User: The target is a DUF3572 domain-containing protein from Alphaproteobacteria: MTRSVETPPGGAAHGLAIQGLSFIAEDMDRLGQFLALSGFGPAELRARAGDPAFLGGVLDFLLSDEALVVAFADWAAVDPASVLALRQKLPGGSIE

The starting antibody Fv, numbered sequentially along each chain, is: VH: EVQLVQSGGGLVKPGGSLRLSCAASGITFSDYDMSWVRQAPGKGLEWVSVITKLGFTFYADSVKGRFTISRDNSKNTLYLQMNSLRAEDTAVYYCARGSSSSSSGLAFDYWGQGTLVTVSS VL: DIQMTQSPSSLSASVGDRVTITCRASQSISHFLNWYQQKPGKAPKLLIYAADKLQSGVPSRFSGSGSETEFTLTISSLHPDDFATYYCQQGFYTPPITFGQGTKVEIK

Co-folded model of the target and the binder:
């Protein structure tokens, strides 16, 4: 998997969230947990991958558990703090 | 040495029920996702169902509502309860161990020997 | 659902030939593509995982390549033991898990 370092600010959040979805889907337990909490079916994830509000929810799921977000950040080779910062660029983000 | 030994196949009439078993040895069974994959005579492979390490289940659309995957980690055994069987369910059913590697996704690195299920009047 | 299409459906080849089988996904699956070999009456055997990684115990004449939507299994020099049916499989993103329809490699 090759990382891109040339992404506009809003696009960086979108890109990170897409990576987040891939990270969740790689482990069927992570996928099962995400689907159970979100109420979505698997087909709905594919249909919504372009929806910024949905992608914000993906990052919210990862941020809900410290161990989970650290594992994702290591997998994506990013600083855990940047996940929270980039979450704020997508719809529904908190001001914090 | 990993071994997956299957049992429970046979001939059954349409509308009938059958339970398949897959007993694992040589592994820490609870560490792995487990799947059923079937193959109709002369046809290709079709994934049927998976049960994850934590017990989440997923099914192919063709079997949803009729088949139930389950596992008993204390017995190192995977099950498939098949209800409301149809002629198109006729196949060899394989249990398969899922790889836990995050870089491979769900790859099936060990397979049982296969169990024939025939659904015929 | 992600459809996996293999080509060709079958081929005839001689021992020593280079054999190439293609698998195409209906949408990107990154590198999460696996290859299996199956002989009549036997369970499938994993050959390649993660598009290009050789499973333990598999001869080095087997190799995989590709990413995203197009993947290739290559047998550099066909052996008598290699006459079998080969399947590609995408194994993640979201269920359902799907296989290609298979490619039968027969002796010429």
């Amino acid at each position: 998997m090759t990382r891109s370092v040339e992404t506009p600010p809003g696009g960086a959040a979108h890109g990170l969230a897409i990576q987040g979805l891939s990270f969740i889907a790689e482990d069927m337990d992570r996928l099962g947990q995400f689907l159970a909490l979100s109420g979505f079916g698997p087909a709905e994830l594919r249909a919504r991958a372009g929806d910024p509000a949905f992608l914000g929810g993906v990052l919210d799921f990862l941020l809900s558990d410290e161990a989970l977000v650290v594992a994702f950040a290591d997998w994506a080779a990013v600083d855990p703090a940047s996940v929270l910062a980039l979450r704020q660029k997508l719809p529904g983000g908190s001001i914090e | 040495e990993v071994q997956l030994v299957q049992s429970g196949g046979g001939l059954v009439k349409p509308g009938g029920s059958l339970r398949l078993s897959c007993a694992a040895s040589g592994i820490t069974f609870s560490d792995y996702d487990m799947s059923w994959v079937r193959q109709a005579p002369g046809k290709g492979l079709e994934w049927v169902s998976v049960i994850t390490k934590l017990g989440f289940t997923f099914y192919a659309d063709s079997v949803k509502g009729r088949f139930t995957i389950s596992r008993d980690n204390s017995k190192n055994t995977l099950y498939l309860q098949m209800n409301s069987l149809r002629a198109e369910d006729t196949a060899v059913y394989y249990c398969a161990r899922g790889s836990s590697s995050s870089s491979s996704g769900l790859a099936f690195d060990y397979w049982g020997q296969g169990t024939l299920v025939t659904v015929s009047s | 659902d992600i459809q996996m299409t293999q080509s060709p459906s079958s081929l005839s080849a001689s021992v020593g030939d280079r054999v190439t089988i293609t698998c195409r996904a209906s949408q990107s699956i990154s590198h999460f593509l696996n290859w299996y070999q199956q002989k009549p009456g036997k369970a499938p055997k994993l050959l390649i995982y993660a598009a290009d990684k050789l499973q333990s115990g598999v001869p080095s004449r087997f190799s995989g390549s590709g990413s995203e939507t197009e993947f290739t299994l290559t047998i550099s020099s066909l052996h008598p033991d290699d006459f079998a049916t080969y399947y590609c499989q995408q194994g993640f993103y979201t269920p359902p898990i799907t296989f290609g329809q298979g490619t039968k490699v027969e002796i010429k």

Model: All structures and binding effects here are predicted, not measured.

User: Heavy Phe58 rests against target Met28, Leu31, Leu35 and Pro42; light Thr94 touches target Pro42 and Leu45 and hydrogen-bonds to Arg46. Should I expect heavy Phe58His/light Thr94His to boost binding?

Model: No, expect a decline. No reliable pose emerges, but polar histidine plausibly suits that hydrophobic patch less than phenylalanine does.

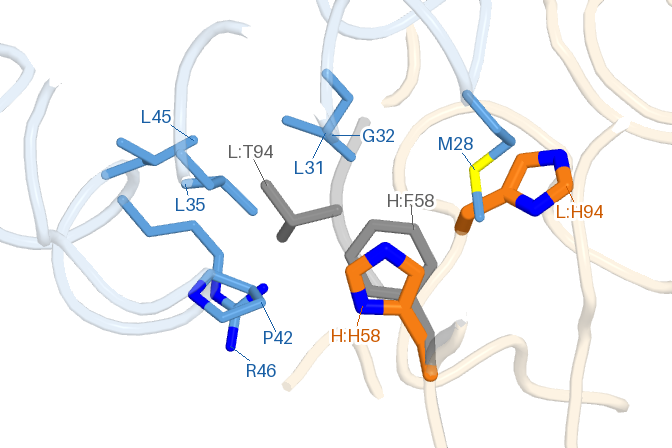
Heavy Phe58His/light Thr94His is overlaid on the parent's pose near target Met28, Pro42 and Arg46, with old side chains gray, new ones orange and target residues blue. Throughout, dashed lines are the polar contacts of just the one model drawn; the text follows the consensus of the predictions, so the two can differ.

User: Light Phe92 has no stable contact, while light Thr94 meets target Pro42, Leu45 and Arg46. Is light Phe92Trp/Thr94Ser a tighter or looser binder than the parent?

Model: Looser, by prediction. Its placement is uncertain, so contacts cannot show whether tryptophan's bulk or the missing threonine methyl matters.

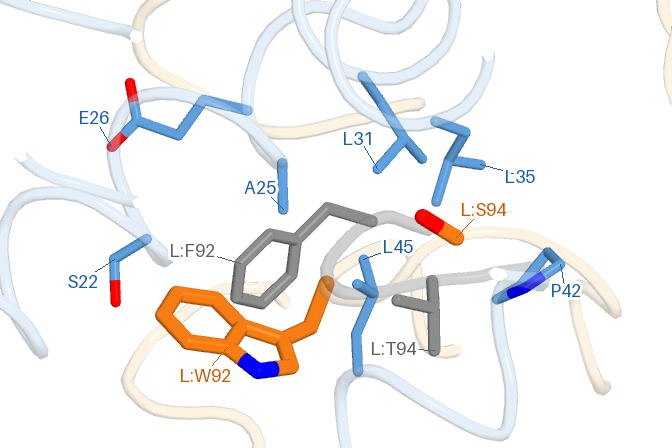
Light Phe92Trp/Thr94Ser is overlaid on the parent's pose near target Glu26, Pro42 and Leu45.

User: Light Tyr93 touches target Ala25 and Arg46, and light Pro95 touches target Met28, Leu31 and Pro42. What is the expected outcome of light Tyr93Gln/Pro95Met?

Model: Binding is likely impaired. The mutant has no dependable pose; removing an aromatic ring and a rigid proline may loosen CDR-L3.

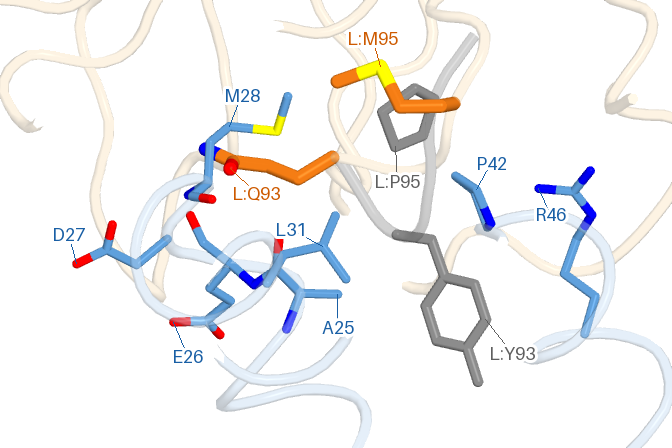
Light Tyr93Gln/Pro95Met is overlaid on the parent's pose near target Ala25, Met28 and Arg46.

User: In CDR-H2, heavy Thr52 touches target Met28 and hydrogen-bonds to Asp29; heavy Phe56 lies against target Gly32 and Gln33. Does heavy Thr52Ser/Phe56Tyr bring stronger binding?

Model: Yes, stronger binding is predicted, and this becomes the parent. Both residues keep those contacts and add packing against target Asp29. Elsewhere, heavy Asp33, light Tyr93 and light Thr94 reach target Met28, Ser22 and Leu31, respectively. The fit around the helix seems closer, though neither mutation is tested alone.

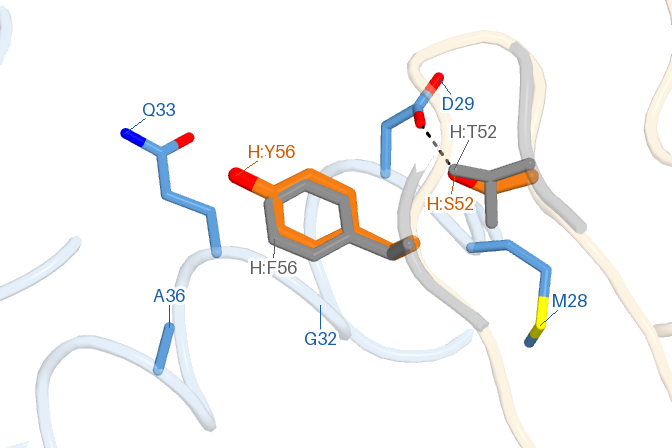
Heavy Thr52Ser/Phe56Tyr is shown with target Met28, Asp29, Gly32 and Gln33.

User: Heavy Ser52 now contacts target Met28 and Asp29; light Tyr93 touches target Ala25 and hydrogen-bonds to Ser22. Does heavy Ser52Thr/light Tyr93Phe favour or disfavour binding?

Model: It disfavours predicted binding. Heavy Thr52 keeps its hydrogen bond to target Asp29 but loses the packing there. Light Phe93, lacking the hydroxyl, loses target Ser22, and light Thr94 stops hydrogen-bonding to target Arg46. Any of these losses could contribute.

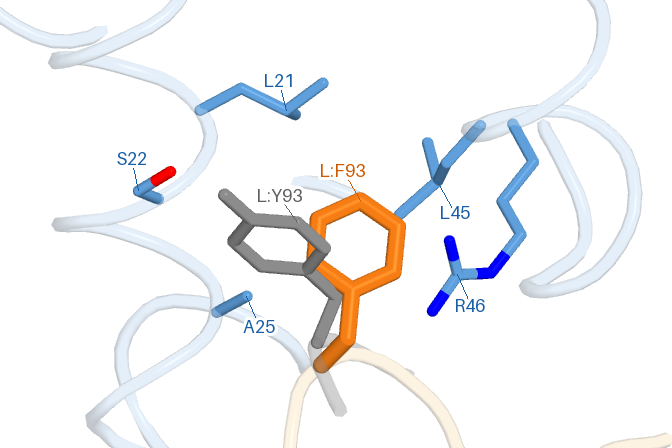
Light Tyr93Phe is shown with target Ser22, Ala25 and Arg46.

User: Heavy Ser103, in CDR-H3, grazes target Glu26, and light Tyr93 meets target Ser22 and Ala25. Should I expect heavy Ser103Arg/light Tyr93Leu to boost binding?

Model: Yes, a boost is predicted, and both mutations carry forward. Heavy Arg103 finds no lasting contact, while light Leu93 settles against target Leu21 and Leu45. Light Thr94 gains packing with target Arg46 but loses a hydrogen bond to it and contact with Leu45. Clustering leucines may outweigh the lost polar bonds.

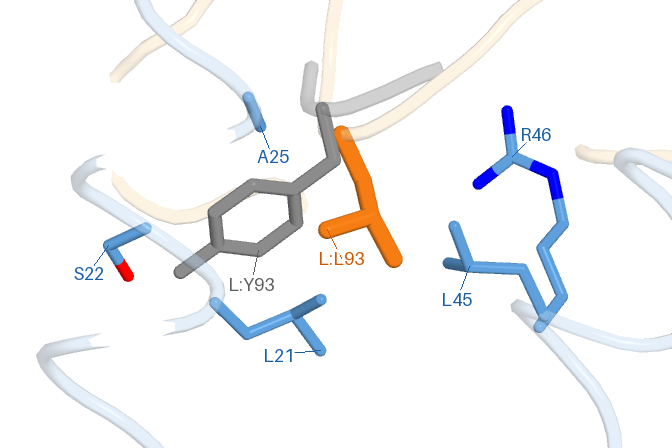
Light Tyr93Leu is shown with target Leu21, Ser22 and Leu45.

User: Heavy Tyr56 covers target Asp29, Gly32 and Gln33; light Thr94 meets target Leu31, Pro42 and Arg46. Is heavy Tyr56Thr/light Thr94Leu tighter or looser?

Model: Much looser in the prediction, with no trustworthy pose. Threonine probably cannot cover the helix as a ring does, and leucine may crowd its site.

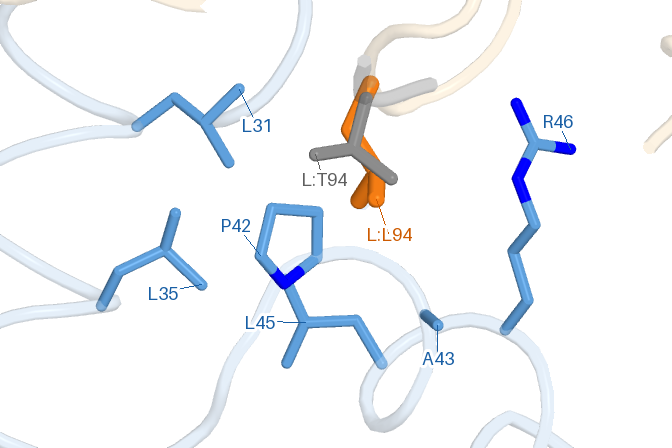
Light Thr94Leu is shown with target Leu31, Pro42 and Arg46.

User: Heavy Ser102 only brushes target Glu26, and light Phe32, in CDR-L1, currently has no stable contact. What is the expected outcome of heavy Ser102Arg/light Phe32Tyr?

Model: Predicted binding improves, making this the parent. Light Tyr32 lies against target Glu26 and hydrogen-bonds to it, plausibly through the added hydroxyl. Heavy Arg102 just skims target Glu26 and Trp75, although its positive charge may suit this acidic stretch.

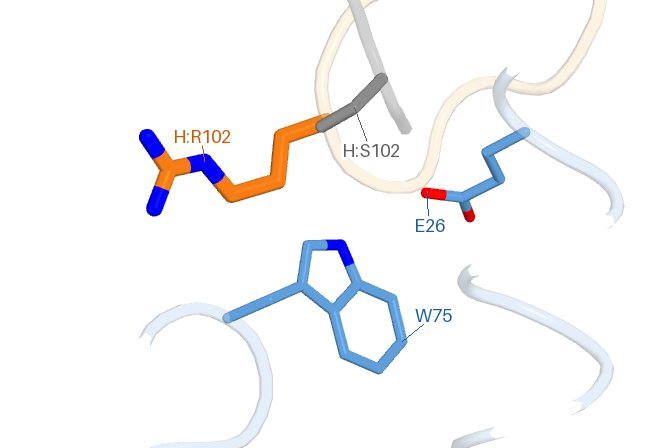
Heavy Ser102Arg is shown near target Glu26 and Trp75, with the earlier binder overlaid on the new pose.

User: Heavy Phe58 sits among target Met28, Leu31, Leu35 and Pro42, and light Tyr32 bonds to target Glu26. Does heavy Phe58Tyr/light Tyr32His strengthen binding?

Model: No, modelled binding weakens sharply. Heavy Tyr58 hydrogen-bonds to the backbone of target Met28 and Gly32 but leaves Leu35 and Pro42, while light His32 loses target Glu26. The new bonds apparently cannot repay those losses.

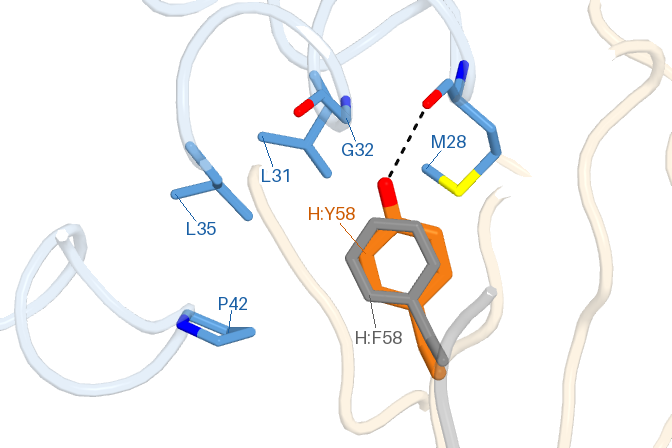
Heavy Phe58Tyr is shown with target Met28, Gly32, Leu35 and Pro42.

User: Light Phe92 now makes a backbone hydrogen bond with target Arg46, and light Pro95 touches target Met28. Does light Phe92Gln/Pro95Trp favour or disfavour binding?

Model: It strongly disfavours computed binding. Light Gln92 bonds to target Arg46, and light Trp95 reaches target Met28, Leu31 and Pro42. However, light Leu93 trades target Leu21 and Leu45 for Ala25 and Glu26, suggesting that the loop rearranges at the cost of its leucine cluster.

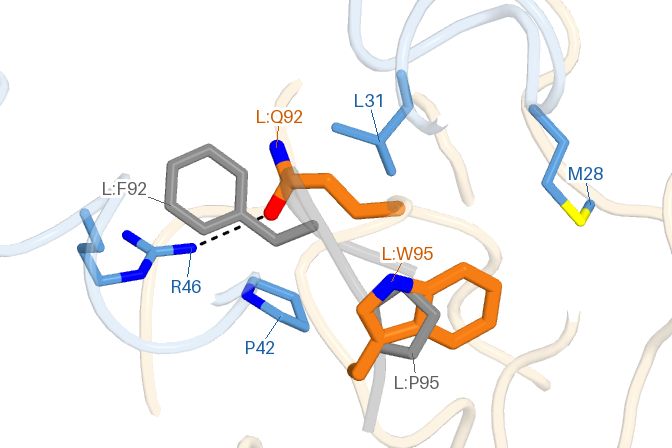
Light Phe92Gln/Pro95Trp is shown with target Met28, Leu31, Pro42 and Arg46.

User: Light Tyr32 bonds to target Glu26, and light Phe92 to target Arg46. Is light Tyr32Ser/Phe92Arg tighter or looser?

Model: It is predicted to be looser. Light Ser32 loses target Glu26, probably being too short, and light Arg92 merely grazes target Ser22 and Arg46. Light Leu93 again leaves target Leu21 and Leu45. Hydrogen bonds gained elsewhere seem insufficient to compensate.

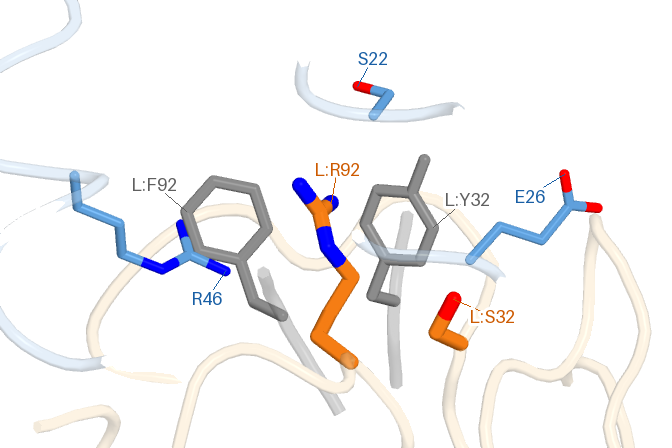
Light Tyr32Ser/Phe92Arg is shown with target Ser22, Glu26 and Arg46.

User: Heavy Tyr56 spans target Asp29, Gly32 and Gln33; light Thr94 contacts target Leu31, Pro42 and Arg46. What should I expect from heavy Tyr56Asn/light Thr94Gln?

Model: Expect greatly impaired binding. Heavy Asn56 only hydrogen-bonds to target Asp29, and light Gln94 retains only target Pro42. Lost packing at both sites is the likely cause.

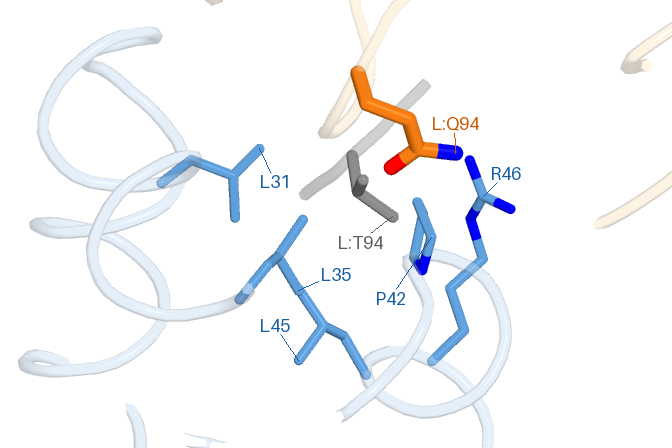
Light Thr94Gln is shown with target Leu31, Pro42 and Arg46.

User: In this parent, heavy Arg103 rests on target Trp75 and bonds to its backbone, while heavy Tyr56 covers the same helix as before. Does heavy Tyr56Thr/Arg103Phe bring stronger binding?

Model: No, predicted binding weakens. Heavy Thr56 swaps packing for a hydrogen bond to target Asp29, and heavy Phe103 scarcely reaches target Glu26 and Trp75. Heavy Lys53 also loses its salt bridge to target Asp29. Reduced packing and charge pairing may both matter.

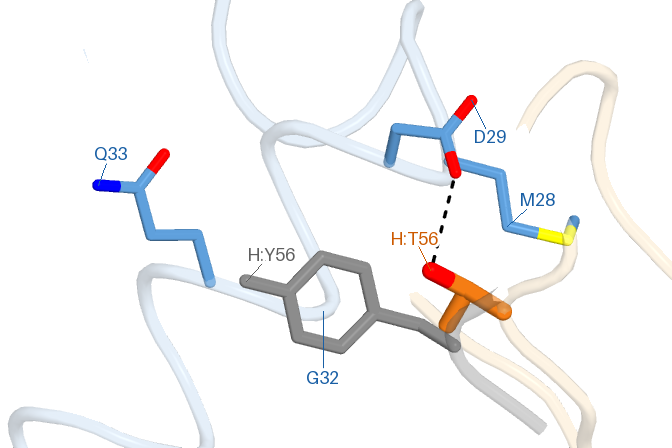
Heavy Tyr56Thr is shown with target Asp29, Gly32 and Gln33.

User: Heavy Arg102 skims target Glu26 and Trp75, and heavy Arg103 holds target Trp75. Does heavy Arg102Tyr/Arg103Tyr favour or disfavour binding?

Model: It is predicted to disfavour binding strongly. The pose shifts, with heavy Tyr102 against target Trp75 and heavy Tyr103 brushing target Glu26. Removing positive charge beside an acidic surface is a plausible reason.

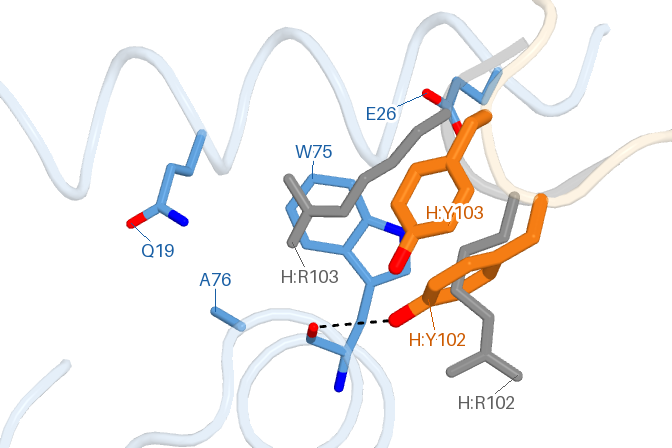
Heavy Arg102Tyr/Arg103Tyr is shown with target Glu26 and Trp75.

User: Heavy Leu54 touches target Asp29 and makes a backbone hydrogen bond with it; heavy Phe58 contacts target Met28, Leu31, Leu35 and Pro42. Should I expect heavy Leu54Phe/Phe58Tyr to boost binding?

Model: No, expect a steep decline. No reliable pose explains it, though both mutants carrying heavy Tyr58 fare badly, suggesting that a hydroxyl suits this patch poorly.

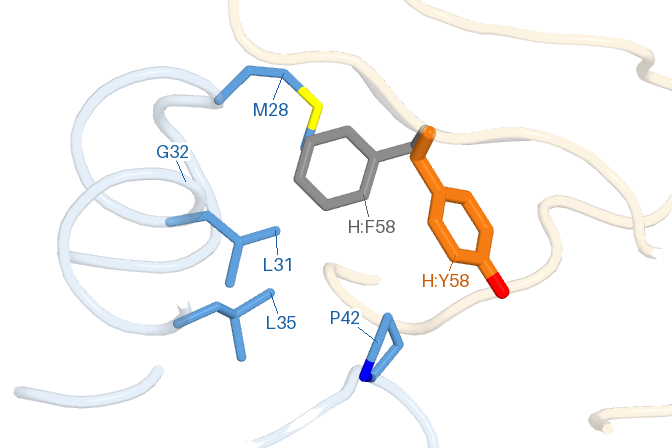
Heavy Phe58Tyr is overlaid on the parent's pose near target Met28, Leu31, Leu35 and Pro42.

User: Which design comes out best overall?

Model: The one carrying heavy Thr52Ser/Phe56Tyr/Ser102Arg/Ser103Arg and light Phe32Tyr/Tyr93Leu. It has a confidently modelled interface and is predicted to bind far better than the start: VH: EVQLVQSGGGLVKPGGSLRLSCAASGITFSDYDMSWVRQAPGKGLEWVSVISKLGYTFYADSVKGRFTISRDNSKNTLYLQMNSLRAEDTAVYYCARGSSSRRSGLAFDYWGQGTLVTVSS VL: DIQMTQSPSSLSASVGDRVTITCRASQSISHYLNWYQQKPGKAPKLLIYAADKLQSGVPSRFSGSGSETEFTLTISSLHPDDFATYYCQQGFLTPPITFGQGTKVEIK

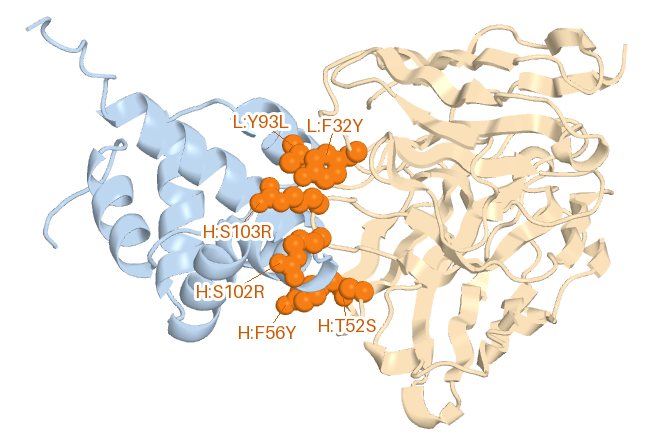
The final complex shows the target in pale blue, the binder in pale orange and side chains differing from the start as orange spheres.

User: What does this target want from a binder?

Model: The predictions favour a hydrophobic centre with polar partners around it, although paired mutations leave individual roles inferred. Heavy Phe58 covers target Met28, Leu31, Leu35 and Pro42, supported by compact light Thr94 and Pro95, while light Leu93 joins target Leu21 and Leu45.

Around target Asp29, they favour small heavy Ser52, positive heavy Lys53, the backbone bond from heavy Leu54 and aromatic heavy Tyr56. Target Glu26 suits a long hydrogen-bond donor, light Tyr32, with heavy Arg102 and Arg103 adding positive charge near target Glu26 and Trp75.

Avoid polar groups at heavy 58, small side chains at heavy 56 or light 32, bulkier ones at light 94 and 95, and replacing light Phe92 or the CDR-H3 arginines. New hydrogen bonds seem a poor trade here when they cost existing packing.